# Editing a minibinder against a Raoultella planticola chaperone

The target was the fimbria/pilus periplasmic chaperone from Raoultella planticola.

Target sequence: MSQIRISSKINSLFFTLILCLFFGKLAHADIAIDPIHIELGGAESKTQVKLYNNSNDEYVYRSGIIRRQVNGKFDKESKLYLIYPPIGLLKSNSNVELGVVKMKGSIHRVNEKIYLYIQLIPKREEALSEDLVINLTTTILVEIKRKE

Starting minibinder: LELLYKDEKFNKKLTKKIYKAFEKNGIKDEDAKEKIIEKYDELIKLHLKYKDGKIKSDDFFDELADILEDIYDLGIDYEDAFEIREVIYLYIEQ

The predicted pose of the binder on its target:
């Protein structure tokens, strides 16, 4: 293989690397959450979670608590934790902070899988009504682990 | 029975939604209904204090949790209480 063939392979690799960097940035998560793990219990009854919107789109977010049953199905039953706010606007290129509070007298059992869920509904200019279309939603789950 | 918040239109709308929750949860005792309405008035006032910066976050979350526990104990299930709270938050944050 001559220097010309090596140079051609270097140019192809450079173009490939440029494409990977370009697609890598386009594939960057537009929505991020921090932290991705929550532990609550004992003296630690409250924490915060940040939801980031790194896109030019606006979303309505709806937050709540969901439990995974032993049979693997989810239900929306949990008086164990409080989420605030329950709903809000996630503006383009912004973030919001969600408060997570362990309810007084609640018992998180070892075998219970409890999640914070966050639904993201794209906001349309005409869709400020209660009939917001929800079939384009994204759902984020963050496990809330009991702290010994 | 009505909420005592000063906006009559919002009060009527939200009271109607609370009464639907009474029917759904089988709450028929008038004393229980009155207590639940009072708790939602407390909830609205608490959210206004928080929006106005008149209460610290820790105290707000403690009081919010206490009011919600009382509402649950009076017989409103989690989903109905959650939907009512969504309406309150959206109104106050407008």
């Amino acid at each position: 293989m001559s220097q010309i063939r090596i140079s051609s392979k270097i140019n192809s690799l450079f173009f490939t690397l440029i494409l990977c960097l370009f697609f890598g940035k386009l594939a960057h998560a537009d929505i991020a959450i921090d932290p991705i793990h929550i532990e609550l219990g004992g003296a630690e009854s409250k924490t915060q979670v940040k939801l980031y919107n790194n896109s030019n789109d606006e979303y309505v977010y709806r937050s709540g608590i969901i439990r995974r049953q032993v049979n693997g199905k989810f239900d929306k039953e949990s008086k164990l934790y409080l989420i605030y706010p329950p709903i809000g606007l996630l503006k383009s290129n912004s973030n919001v902070e969600l408060g997570v509070v362990k309810m007084k007298g609640s018992i998180h059992r070892v075998n219970e899988k409890i999640y914070l869920y966050i639904q993201l509904i794209p906001k349309r200019e005409e869709a400020l009504s209660e009939d917001l279309v929800i079939n384009l939603t994204t759902t984020i789950l963050v496990e809330i682990k009991r702290k010994e | 029975l009505e909420l005592l918040y000063k906006d009559e239109k919002f009060n009527k709308k939200l009271t109607k939604k609370i009464y639907k929750a009474f029917e759904k949860n089988g709450i028929k005792d008038e004393d229980a209904k009155e207590k639940i309405i009072e708790k939602y008035d407390e909830l609205i006032k608490l959210h206004l204090k928080y929006k106005d910066g008149k209460i610290k976050s820790d105290d707000f979350f403690d009081e919010l949790a206490d009011i919600l526990e009382d509402i649950y104990d009076l017989g409103i299930d989690y989903e109905d209480a959650f939907e009512i709270r969504e309406v309150i938050y959206l109104y106050i944050e407008q």

All structures and binding changes described here were computed from predicted interfaces, and none was measured.

## Phe61→Leu/Glu69→Asp

In helix 3 of the binder, Phe61 lay against the target's Lys46, Tyr84 and Val101, while Glu69 grazed its Met103 and Lys104. Swapping them for Leu and Asp was predicted to boost binding, and the variant became the working design.

The pose shifted. Leu61 kept Lys46 and Tyr84 but traded Val101 for Gly99, Asp69 settled against Lys104, and the binder's Asp58 gained a salt bridge to Lys46. The smaller leucine may have let the helix reseat, though neither edit was tested alone.

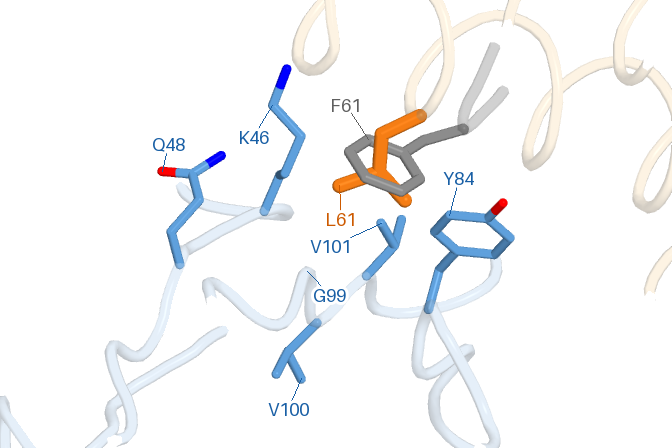
Phe61→Leu near the target's Lys46, Tyr84, Gly99 and Val101, with the old side chain gray, the new one orange and target residues blue. Here and below, any dashes link polar atoms that lie close in one sampled model; a bond that most other predictions lack is treated as absent in the text.

## Glu79→Asp/Arg85→Ile

In helix 4, Glu79 touched the target's Lys79, and Arg85 skimmed its stretch from Leu82 to Pro86. With Asp and Ile in their places, computed binding went down.

Asp79 still reached Lys79, but Ile85 made no lasting contact. The target's Tyr84 lost the binder's Tyr50 and Glu93 while gaining His47, a rearrangement that may have been unfavorable.

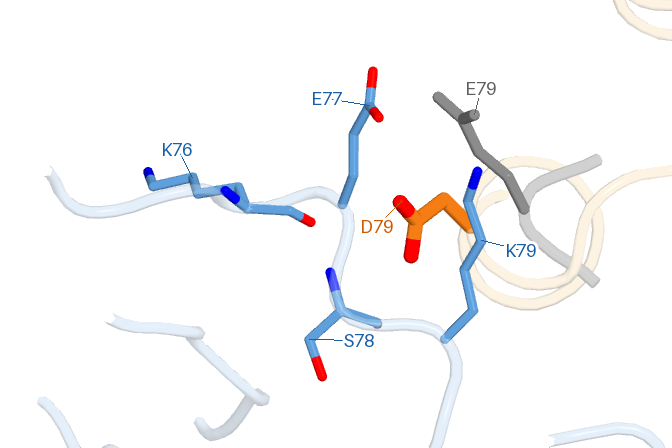
Glu79→Asp beside the target's Ser78 and Lys79.

## Ala65→Val/Glu79→His/Glu93→Asn

The binder's Ala65 rested on the target's Val101, Glu79 touched Lys79, and Glu93 hydrogen-bonded to Tyr84. Predicted binding was much weaker after the three edits.

No reliable pose emerged, so the cause is uncertain. A branched valine could have crowded the space alanine occupied, but both acidic contacts changed too.

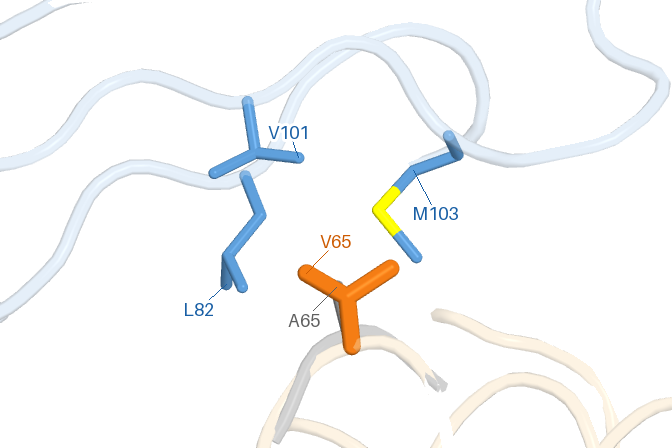
Ala65→Val near the target's Leu82, Val101 and Met103.

## Tyr50→Trp/Asp58→Asn/Asp62→Glu

Tyr50, in binder helix 2, leaned on the target's Tyr84, and Asp58 and Asp62 both formed salt bridges with its Lys46. This variant was expected to reduce affinity sharply.

The complex could not be modelled with confidence. Removing one charge, lengthening the other side chain and adding bulk beside Tyr84 are all plausible costs.

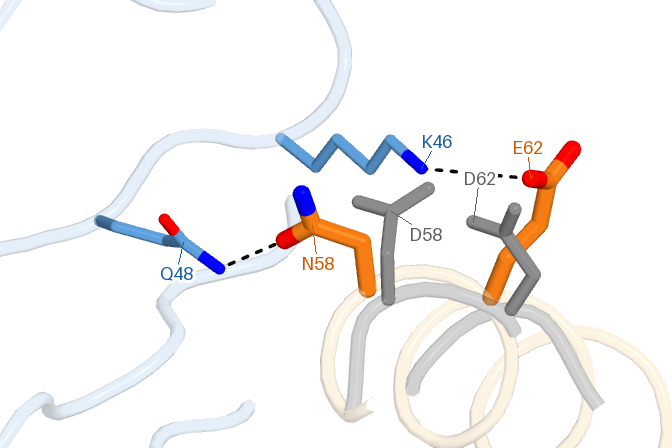
Asp58→Asn and Asp62→Glu near the target's Lys46 and Gln48.

## Leu61→Phe/Tyr72→Phe/Tyr89→His

Leu61 contacted the target's Lys46, Tyr84 and Gly99, and Tyr72 met its Gly105. The binder's Tyr89 covered the target from Tyr84 to Ile87 and hydrogen-bonded to the Ile87 backbone. The predicted effect of replacing all three was strongly negative.

The binder's placement became uncertain. Phe61 had been accommodated in the starting design, so I would suspect the smaller, more polar His89, without being able to isolate it.

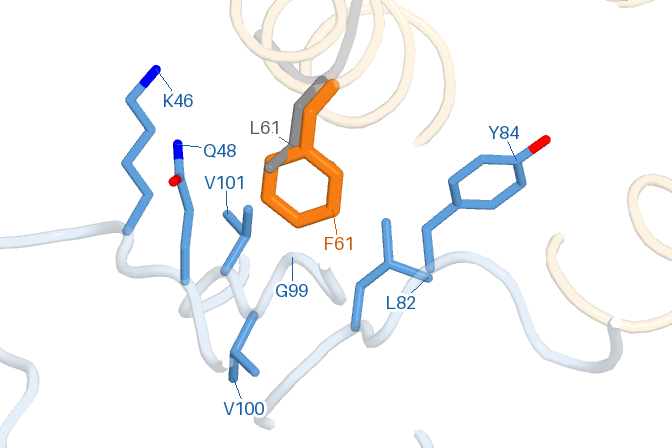
Leu61→Phe among the target's Lys46, Tyr84, Gly99 and Val101.

## Glu86→His/Tyr89→Trp/Leu90→Glu

Along helix 4, Glu86 touched the target's Pro86, Tyr89 spanned its Tyr84 to Ile87, and Leu90 brushed Ile87. These edits were predicted to diminish binding.

His86 kept the proline contact, but Trp89 lost Pro85 and the backbone hydrogen bond, and Glu90 found no stable partner. A larger ring and a new charge may have suited this largely nonpolar patch poorly.

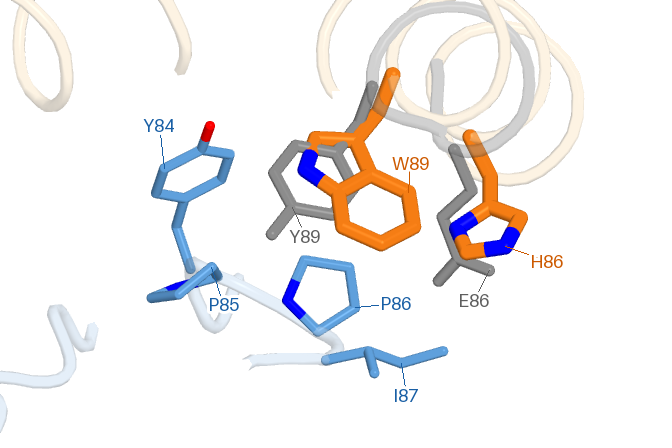
Tyr89→Trp and Glu86→His by the target's Tyr84, Pro85, Pro86 and Ile87.

## Glu86→Gln/Gln94→Val

Glu86 sat against the target's Pro86, and the binder's terminal Gln94 only just reached Ile87. With Gln and Val substituted, predicted binding was weaker.

Gln86 stayed on the proline, Val94 had no persistent contact, and the binder's Glu93 lost its hydrogen bond to the target's Tyr84. These small changes do not clearly explain the result.

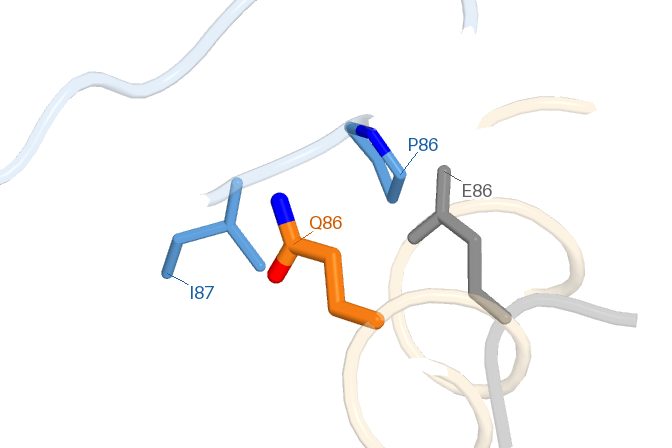
Glu86→Gln next to the target's Pro86 and Ile87.

## Tyr50→Gln/Phe60→Trp

The binder's Tyr50 and Phe60 both pressed against the target's Tyr84. Changing them to Gln and Trp sent computed binding far down.

Trp60 still met Tyr84, but Gln50 hardly did. The binder's Glu93 lost its bond to that tyrosine, and Asp58 exchanged its Lys46 salt bridge for a hydrogen bond to the target's Gln48. The bulkier ring may have displaced its neighbors.

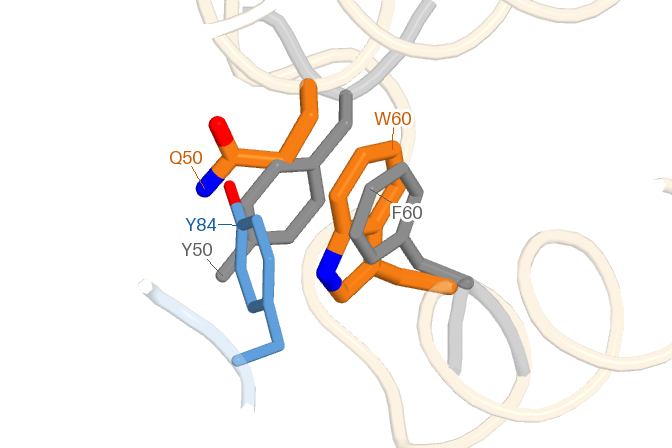
Phe60→Trp and Tyr50→Gln around the target's Tyr84.

## Phe60→Trp/Tyr89→Trp

Phe60 and Tyr89 both bordered the target's Tyr84, with Tyr89 extending to Ile87. Putting tryptophan at both positions was expected to reduce affinity greatly.

Both new rings touched Tyr84, and Trp89 kept the hydrogen bond to the Ile87 backbone, though not its snug fit against that residue. The binder's Arg85 moved onto Tyr84 while Tyr50 and Glu93 lost it, which suggests crowding.

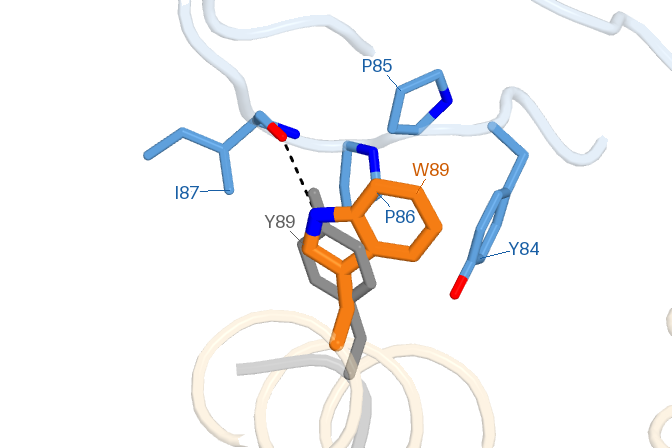
Tyr89→Trp against the target's Tyr84, Pro85, Pro86 and Ile87.

## Asp58→Gln/Phe82→Leu

Asp58 was paired with the target's Lys46, and the binder's Phe82 lay across the target's Lys79, Leu82 and Met103. Predicted binding was essentially unchanged by Gln and Leu, and the working design stayed as it was.

Gln58 touched Lys46 without a salt bridge, and the new leucine only skimmed the target's Leu82. Gains elsewhere, including a salt bridge from the binder's Asp69 to Lys79, may have compensated.

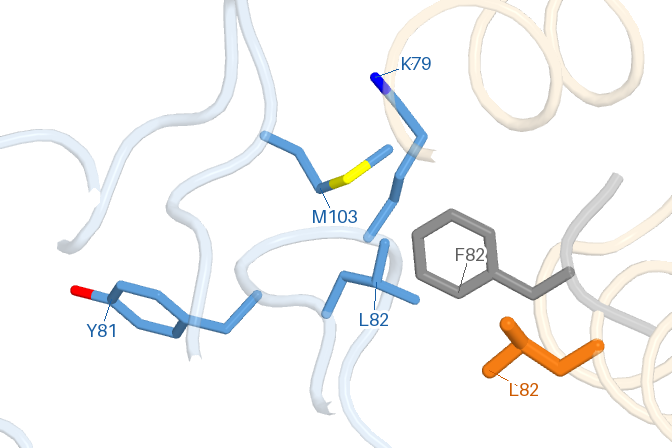
Phe82→Leu near the target's Lys79, Leu82 and Met103.

## Leu61→Met/Glu79→Ser/Tyr89→Asn

Leu61 nestled among the target's Lys46, Tyr84 and Gly99, Glu79 met its Lys79, and Tyr89 covered the segment around Pro86. The predicted effect of this set was large and negative.

There was no trustworthy pose to inspect. Asparagine cannot supply the broad face of an aromatic ring, which is one possible explanation.

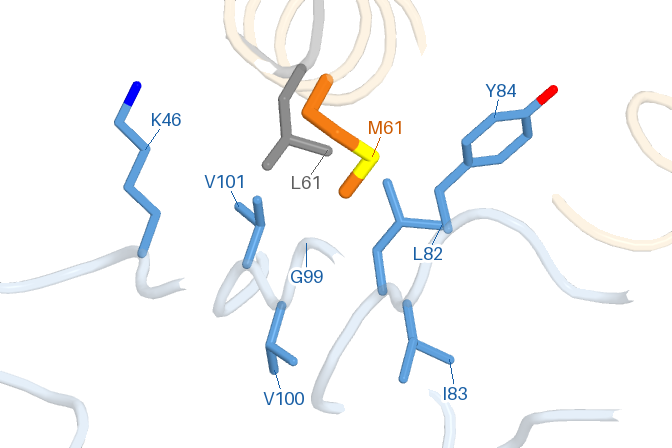
Leu61→Met near the target's Lys46, Tyr84, Gly99 and Val101.

## Phe60→Tyr/Arg85→Gly

Phe60 abutted the target's Tyr84, whereas Arg85 made only glancing contacts nearby. Tyr and Gly at these positions were predicted to diminish binding severely.

The model gave no dependable arrangement. An added hydroxyl might not fit beside Tyr84, and glycine tends to destabilize helices, so either edit could have contributed.

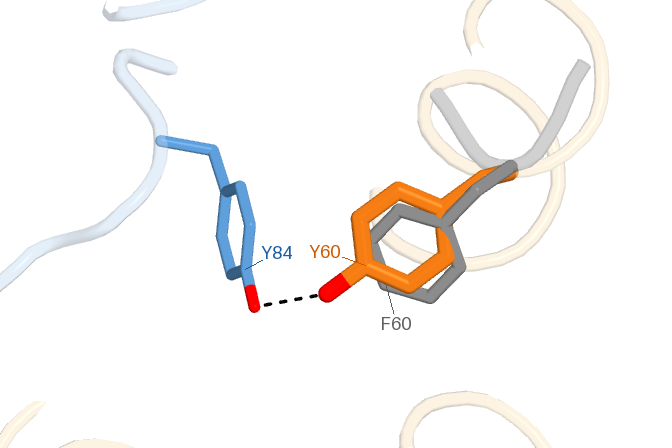
Phe60→Tyr beside the target's Tyr84.

## Ser57→Phe/Tyr72→Asn/Tyr89→Phe

Ser57, in helix 3, scarcely reached the target's Glu97. Tyr72 touched its Gly105, and Tyr89 lay along Tyr84 to Ile87. Together the edits were expected to enhance affinity, and all were carried into the working design.

Phe57 spread over the target's Gln48, Tyr84, Glu97, Leu98 and Gly99, while Asn72 left the interface. Phe89 kept the tyrosine's nonpolar contacts without its hydrogen bond. The surface newly covered by Phe57 is the likeliest source of the gain, although it was not isolated.

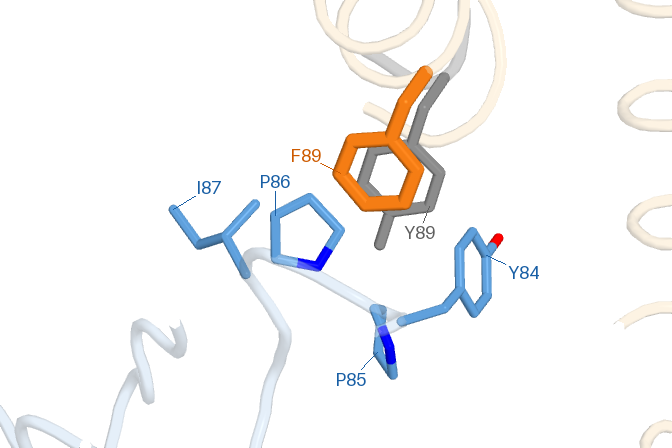
Tyr89→Phe along the target's Tyr84, Pro85, Pro86 and Ile87.

## Phe57→Arg/Asp62→Ala

Phe57 covered the target patch around Gln48 and Gly99, and Asp62 formed a salt bridge to Lys46. With Arg and Ala there, computed binding fell.

Arg57 made a salt bridge to Glu97 and hydrogen bonds to Gln48 and the target backbone, but gave up close contact with Leu98 and Gly99. Ala62 hardly reached Lys46, and the binder's Asp58 and Leu61 also lost contacts there. The new polar bonds apparently could not repay those losses.

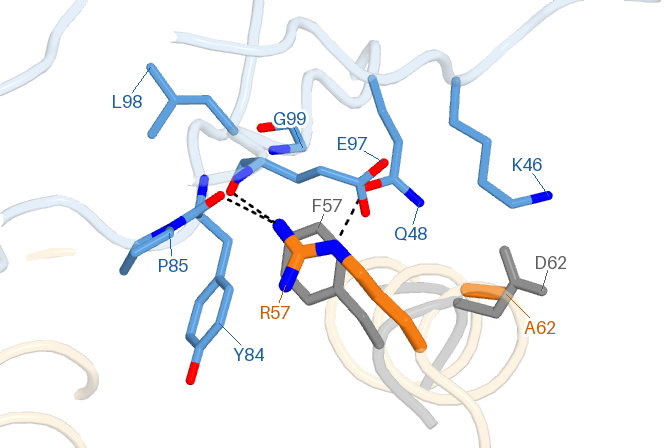
Phe57→Arg and Asp62→Ala near the target's Lys46, Gln48, Tyr84 and Glu97.

## Glu2→His/Asp69→Glu/Arg85→Asn

The binder's Glu2 had no regular target contact, Asp69 touched the target's Lys104 and hydrogen-bonded to its backbone, and Arg85 remained peripheral. Predicted binding was stronger after these edits, and they were kept.

His2 and Asn85 made no sustained contacts. Glu69 preserved the Lys104 interactions and added Met103, while the binder's Tyr78 moved its hydrogen bond from the Gly105 backbone to that of Lys104. Extra reach may have helped in this pose, but Asp69 had also featured in an improved variant.

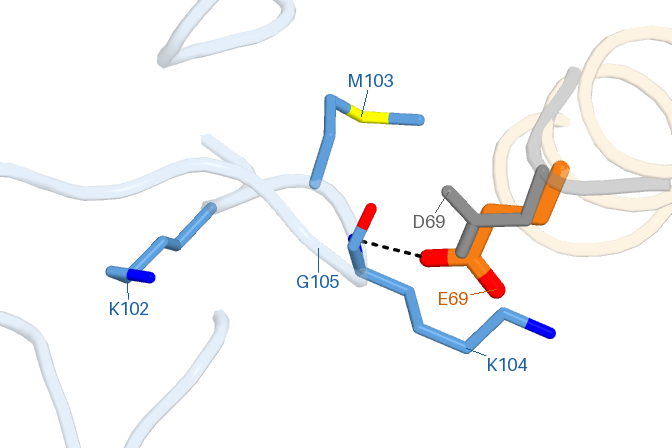
Asp69→Glu beside the target's Met103 and Lys104.

## The final design

That last variant was the best overall, with a confidently modelled interface and predicted binding much stronger than at the start. Its net edits were Glu2→His/Ser57→Phe/Phe61→Leu/Tyr72→Asn/Arg85→Asn/Tyr89→Phe.

Final sequence: LHLLYKDEKFNKKLTKKIYKAFEKNGIKDEDAKEKIIEKYDELIKLHLKYKDGKIKFDDFLDELADILEDINDLGIDYEDAFEINEVIFLYIEQ

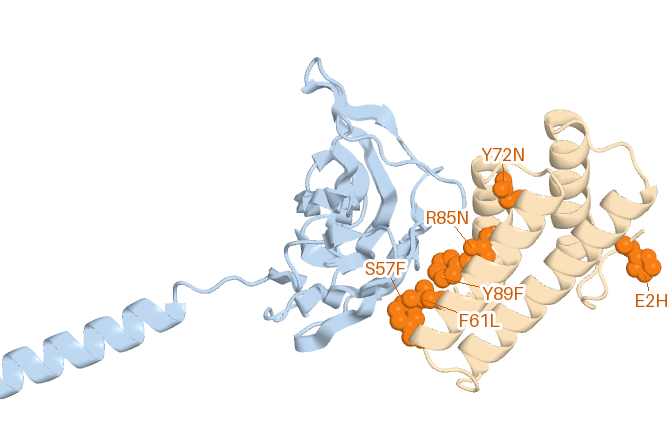
The final complex, with the target pale blue, the binder pale orange and side chains that differ from the start as orange spheres.

## What the target wants

The predictions favor a largely nonpolar collar around the target's Tyr84, built from the binder's Phe57, Phe60, Leu61, Leu64 and Phe89. Position 57 appears to suit a ring that reaches Leu98 and Gly99, and position 89 a phenylalanine or tyrosine lying along Pro85 to Ile87. The binder's Leu68, Tyr78 and Phe82 extend this cover over the target's Leu82 and Met103.

At the rim, the favored design offers acids to the target's lysines: Asp58 and Asp62 to Lys46, Glu69 and Asp73 to Lys104, and Asp77 to Lys79.

The predictions argue against enlarging Phe60, placing tryptophan, histidine or asparagine at binder position 89, or trading the ring at 57 for arginine. Every variant carried several edits, so these preferences remain inferences.